# Fitting a nanobody to a charged helix on MJ1413

An isoleucine stands out on one helix of the UPF0145 protein MJ1413 from Methanocaldococcus jannaschii: an oily side chain surrounded by acidic and basic neighbours. That helix and the protein's nearby N-terminus formed the target site for a series of nanobody variants, each built on the best design so far. Every structure described here, and every rise, fall or lack of change in binding, was estimated by computation rather than measured.

Target sequence: MGGMITTTTPYIEGKKIIKYLGFVHGVASVYVTVKYYEDVKDAYERALRESEDTALIRMVDNAKKLGANAIIGINSNYAMVGEKGDMIMVGIYGTAVVVEEDG

Starting nanobody: QVQLVESGGGMVQPGGSLRLSCAASGFTFDDYSMSWVRRAPGKGPEWVSHISGSGGDTIYADSVKGRFTISRDNAKNTLYLQMNSLKPEDTALYYCARSYSWGGENDYWGQGTQVTVSS

In silico complex, binder last:
């Protein structure tokens, strides 16, 4: 994963946290765009996947800037936003850390 | 049925460049993020780069950052990897892979294209 361990858990089995680097966050918003002859549900799912992936990429990039090799305690939040409710916004966050092999 | 077919590999001298392509079929290409993963002789798979479904966001392994560029053309259902300033340690079988998201599992893989960097 680009040398970045990502997990929802507060620690990584077999690894020891040697430095806490702080909170990291990634946010993305994507319009729901229905393609010609497309089922509307597919358009919403595509926008959600894009939002999630983009938010994850941005969070990992931010953690790399802090010198992290792992992000722990990852969580996410979702919202339908925009004037017509036609955007999906995803916020993903966690704690950037440096880990090393335990023992 | 999902198919990913890599091409563009070959033999090149250190410092040279190659452009890999991955032709995708059997699925809606821009619904999915894509990755390049490589396997050097005697080693396990090493993730190289990842690109979002729209192509708007990219991320690279530290070992290739600044030398490699991932891109996609969603109109042509094709993923690319431009590899510049190639080093002997870049020698590997390069796979394109479809993924749900960054950090998620790759669910489909191509058969790979060989890149060999040697004098």
């Amino acid at each position: 994963m680009g040398g970045m361990i990502t997990t929802t858990t507060p620690y990584i089995e077999g690894k020891k946290i040697i430095k806490y680097l702080g909170f990291v966050h990634g946010v993305a918003s994507v319009y729901v765009t229905v393609k010609y002859y497309e089922d509307v549900k597919d358009a919403y799912e595509r926008a959600l996947r894009e939002s999630e992936d983009t938010a994850l990429i941005r969070m990992v990039d931010n953690a790399k800037k802090l010198g992290a090799n792992a992000i722990i305690g990852i969580n996410s939040n979702y919202a339908m936003v925009g004037e017509k409710g036609d955007m999906i916004m995803v916020g993903i966050y966690g704690t950037a850390v440096v880990v090393e092999e335990d023992g | 049925q999902v198919q990913l077919v890599e091409s563009g590999g070959g033999m090149v001298q250190p410092g040279g460049s190659l452009r890999l392509s991955c032709a995708a079929s059997g699925f809606t290409f821009d619904d999915y993020s894509m990755s390049w993963v490589r396997r050097a002789p005697g080693k396990g798979p090493e993730w190289v780069s990842h690109i979002s479904g729209s192509g708007g966001d990219t991320i690279y392994a530290d070992s290739v950052k600044g030398r490699f560029t991932i891109s996609r053309d969603n109109a042509k259902n094709t993923l690319y990897l431009q590899m510049n300033s190639l080093k002997p340690e870049d020698t590997a079988l390069y796979y394109c892979a479809r993924s749900y998201s960054w950090g998620g599992e790759n669910d489909y893989w191509g058969q790979g294209t060989q890149v060999t960097v040697s004098s």

In the starting model, the nanobody's first binding loop, CDR1, paired acidic residues with the target's K35, R46 and R49. CDR2 lay along the helix from E50 past that isoleucine, I57, while CDR3 reached the target's M1, L56 and V60.

## 1. N106W

With N106W in CDR3, computed binding went up. The asparagine had made no steady contact, whereas the tryptophan rested against the target's M1. A broad aromatic ring suits methionine's flexible, nonpolar side chain, which probably outweighed the loss of a backbone hydrogen bond from binder Y60 to target K64. The mutation was carried forward.

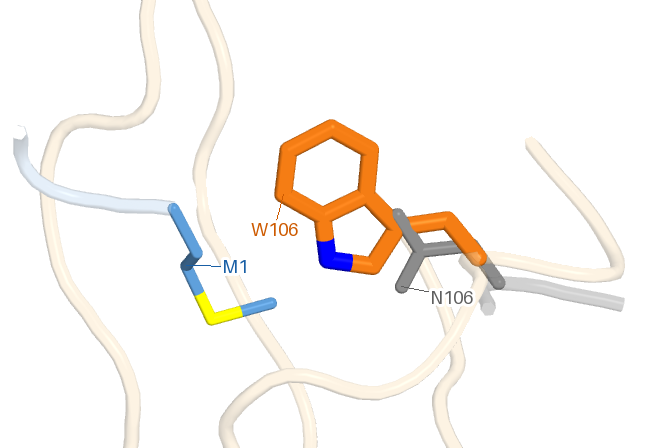
N106W beside target M1, with the old side chain in gray, the new one in orange and the target in blue. The close-ups each come from a single predicted structure, whose polar contacts are dashed; some don't hold up in repeat predictions, and the text doesn't count them.

## 2. S52A

S52A in CDR2 sent computed binding sharply down. The serine had hydrogen-bonded to the target's E50, and alanine lacks the hydroxyl needed to do so. Losing that bond is a plausible cause, although the variant could not be placed reliably on the target. Serine stayed.

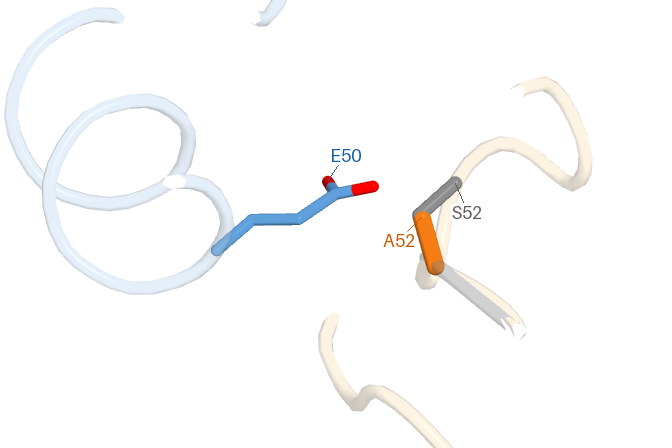
S52A and target E50, with the previous binder overlaid on the new pose.

## 3. D57L

Computed binding went down with D57L, also in CDR2. The aspartate had lain against the target's T54 and I57 and formed a salt bridge with R58. Leucine might suit the isoleucine, but it offers the arginine no charge, which may explain the decline. Its own contacts were uncertain, and it was not kept.

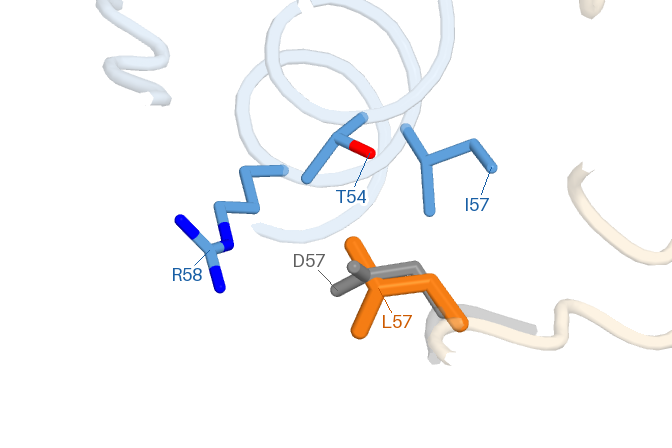
D57L with target residues T54, I57 and R58.

## 4. S101K+W102V

The CDR3 pair S101K+W102V brought computed binding far down. Binder S101 had touched the target's D53, while W102 had lain against M1, M4, T6 and V60 and hydrogen-bonded through its backbone to D53. No dependable pose emerged for the variant. Valine probably could not cover the surface that tryptophan had, but the longer, charged lysine may also have interfered. Both were discarded.

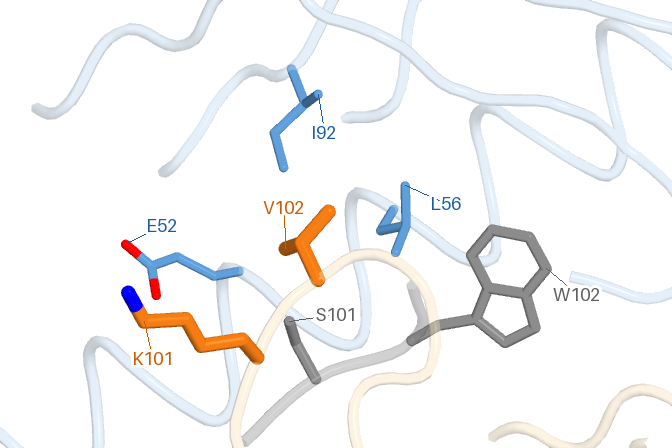
S101K+W102V with target E52, L56 and I92, the previous binder superimposed on the new pose.

## 5. H50W+Y100D

H50W+Y100D left computed binding about level. In CDR2, H50 had hydrogen-bonded to the target's D53 and touched I57; tryptophan gave up the bond but lay across D53, T54 and I57. In CDR3, Y100 had leaned on the target's R49, and aspartate found no steady partner.

The nanobody also shifted, losing the salt bridge from its D31 to target R46. Gains and losses may have cancelled, and the N106W variant remained the best design so far.

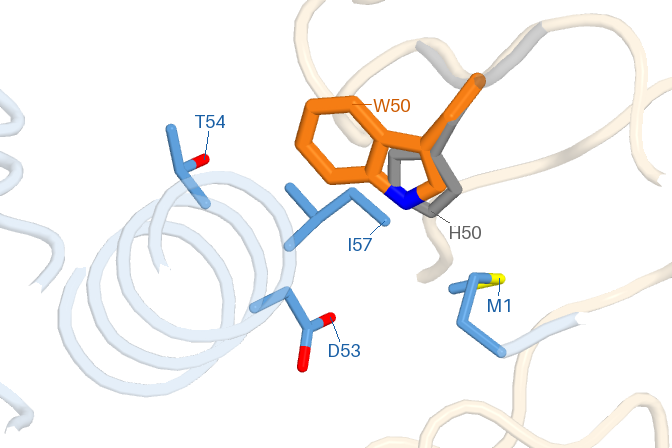
H50W with target M1, D53, T54 and I57, the previous binder overlaid on the new pose.

## 6. S52G

Computed binding fell steeply with S52G, and the mutation was dropped. The modelled complex was too uncertain to read, but glycine, like alanine, cannot replace serine's side-chain hydrogen bond to the target's E50. Together, the two substitutions suggested that this position needed the hydroxyl, and that being small was not enough.

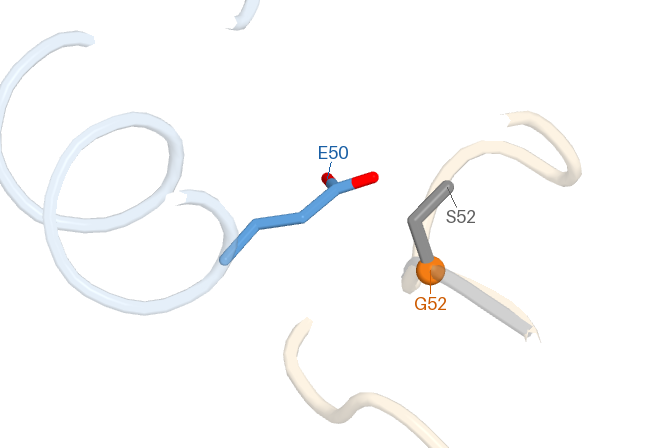
S52G and target E50, with the previous binder superimposed on the new pose.

## 7. H50Y+I59L

With H50Y+I59L, both in CDR2, computed binding rose. Tyrosine covered the target's D53, T54 and I57, as tryptophan had, and also hydrogen-bonded to the side chain and backbone of T54. Leucine kept isoleucine's contact with target I57 but exchanged V60 and K64 for R58 and D61.

As the pose shifted, binder S33 took up a hydrogen bond to target D53, the histidine's former partner, and framework W47 reached I57. The salt bridge from binder D31 to target R46 was lost. A ring tipped with a hydroxyl seems well matched to this partly oily, partly polar patch, though this variant alone could not divide the credit. Both mutations joined N106W.

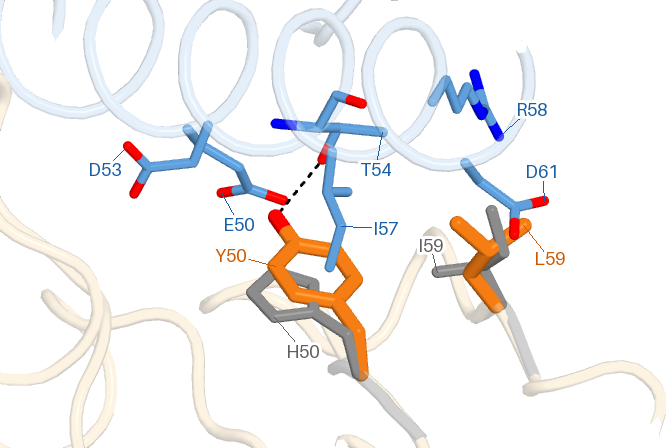
H50Y+I59L with target E50, D53, T54, I57, R58 and D61, the previous binder overlaid on the new pose.

## 8. S33K+L59I

S33K+L59I lowered computed binding by a wide margin. S33 in CDR1 had hydrogen-bonded to the target's D53, and binder L59 had touched I57, R58 and D61. Where their replacements sat was unclear. Isoleucine had been tolerated at position 59 earlier, so suspicion leans toward a lysine too long for the space, despite its favourable charge. Neither mutation was tested alone, and neither was kept.

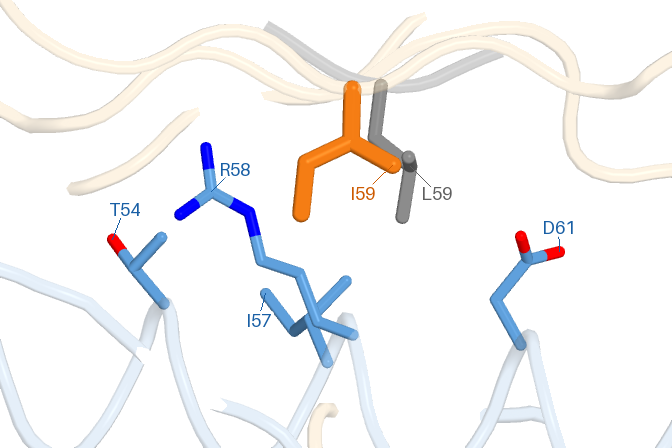
L59I with target residues T54, I57, R58 and D61.

## 9. S101R

Computed binding went up strongly with S101R in CDR3. By this point the serine had no steady target contact, and the arginine only grazed the target's L56, so its direct contacts do not explain the gain.

Next door, however, binder Y100 gained contact with the target's M1 and I57 and a hydrogen bond to the M1 backbone. Binder Y50 lost touch with target D53, as did W102 with E52. Arginine may have favoured a loop shape that seated Y100 better. It became part of the best design so far.

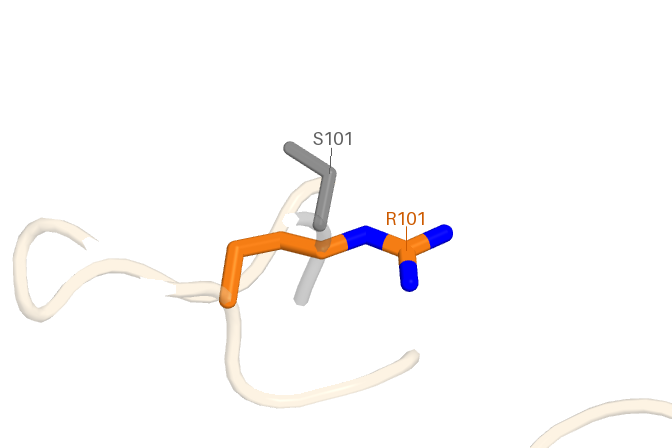
S101R, with no target residue near enough to be drawn.

## 10. L59E

L59E drove computed binding far down. The leucine had rested against the target's I57, R58 and D61, and the variant gave no trustworthy pose. Glutamate could in principle pair with R58, but it would also bring a negative charge beside oily I57 and acidic D61, probably the greater cost. Leucine was retained.

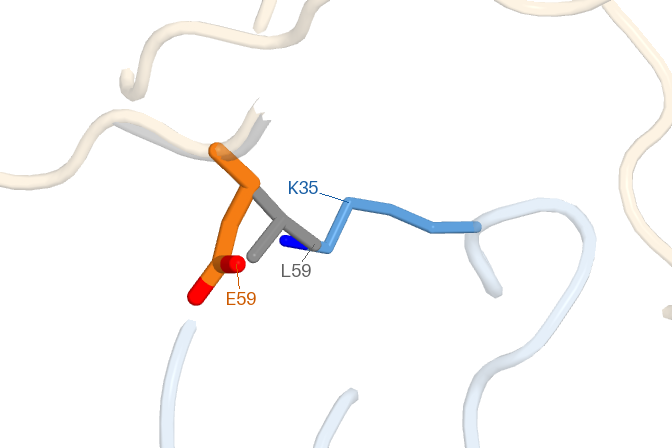
L59E and target K35, with the previous binder laid over the new pose.

## 11. G53Y+Y100I

A large drop in computed binding followed G53Y+Y100I. In CDR2, glycine had only brushed the target's E50, whereas tyrosine lay against R46 and E50 and hydrogen-bonded to the latter. In CDR3, isoleucine merely skimmed target R49 and D53, giving up Y100's hold on M1, L56, I57 and V60.

The pose moved too, breaking hydrogen bonds that included binder S33 to target D53. Either the loss of Y100 or the added bulk at position 53 could have been responsible, and the pair was set aside.

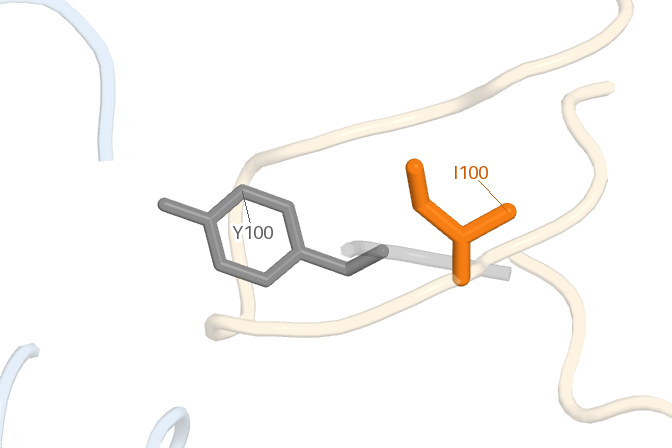
Y100I, with the previous binder overlaid on the new pose and no target residue within drawing range.

## 12. S54H

With S54H in CDR2, computed binding went down sharply. Like serine, histidine hydrogen-bonded to the target's E50 through both backbone and side chain, and it added packing against E50 and a bond to target T33. Nearby, though, binder S52 lost its hydrogen bond and packing with E50. The larger ring may have displaced that sensitive serine, at a cost that new salt bridges from binder D31 did not repay. The mutation was not kept.

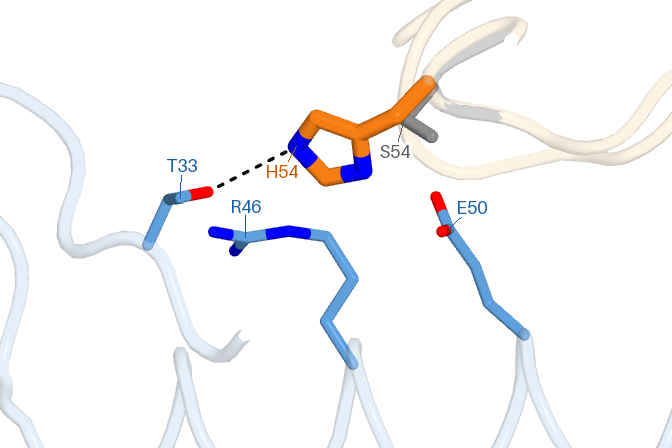
S54H with target residues T33, R46 and E50.

## 13. Y50H

Y50H, which restored the starting residue, took computed binding far down. It removed the tyrosine that had hydrogen-bonded to the target's T54 and covered I57, and the nanobody no longer settled into a clear pose. Histidine had served in the starting design, so the later arrangement had apparently come to depend on tyrosine's longer reach. Y50 stayed.

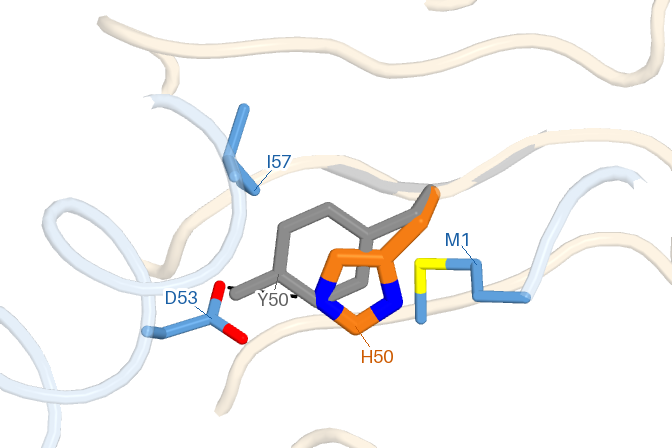
Y50H with target M1, D53 and I57, the previous binder superimposed on the new pose.

## 14. S35G

Computed binding dropped heavily with S35G in CDR1. Serine had made only glancing contact with the target's I57, and glycine had no steady partner, a difference too small to explain the result. But the pose shifted: binder W47 left target M1 and I57, and Y50 lost its bond to the T54 backbone. The serine may have supported these aromatic neighbours, and it was retained.

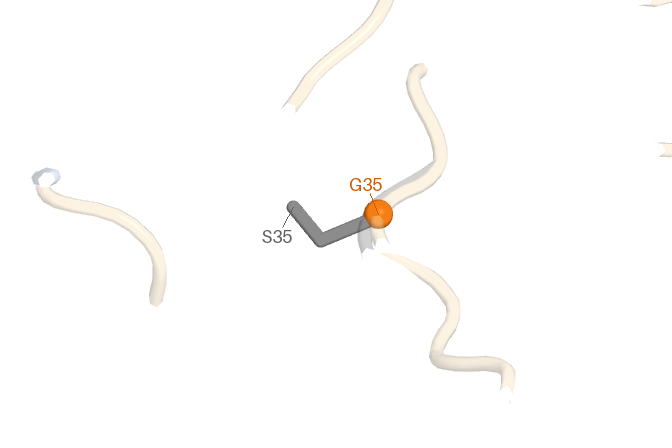
S35G, with the previous binder overlaid on the new pose and no target residue close enough to show.

## What this target wants from a binder

The best design overall was variant 9, carrying H50Y+I59L+S101R+N106W, with computed binding far above that of the start.

Final nanobody: QVQLVESGGGMVQPGGSLRLSCAASGFTFDDYSMSWVRRAPGKGPEWVSYISGSGGDTLYADSVKGRFTISRDNAKNTLYLQMNSLKPEDTALYYCARSYRWGGEWDYWGQGTQVTVSS

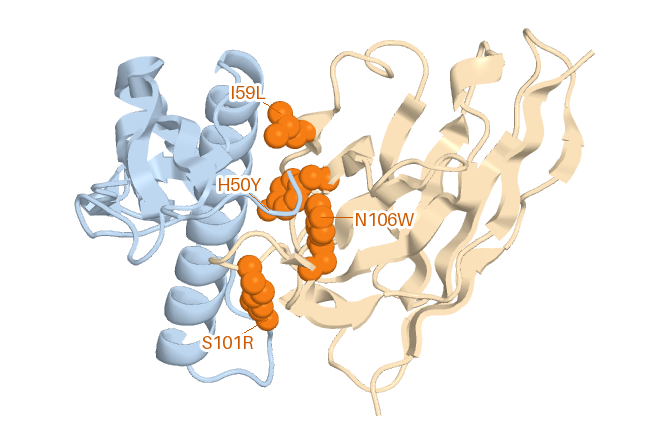
The final complex, with the target in pale blue, the binder in pale orange and side chains that differ from the start as orange spheres.

The predictions favour aromatic and nonpolar cover over the target's I57, L56 and M1. On the binder, that means tyrosines at 50 and 100, which combine packing with hydrogen bonds, leucine at 59, and tryptophans at 47, 102 and 106. Arginine is favoured at 101, apparently for an indirect effect on CDR3.

Around that core, the models prefer short polar side chains: binder S52 and S54 for target E50, S33 for target D53, and D57 for target R58. They argue against stripping the hydroxyl from binder positions 35 or 52, putting histidine at 54 or an acid at 59, or swapping the charge at 57 for leucine. Shrinking Y100 or W102 and enlarging S33 or G53 also look risky, though those changes were only tried in pairs. Above all, the predictions favour added contacts that leave the nanobody's hydrogen bonds to E50 and T54 intact.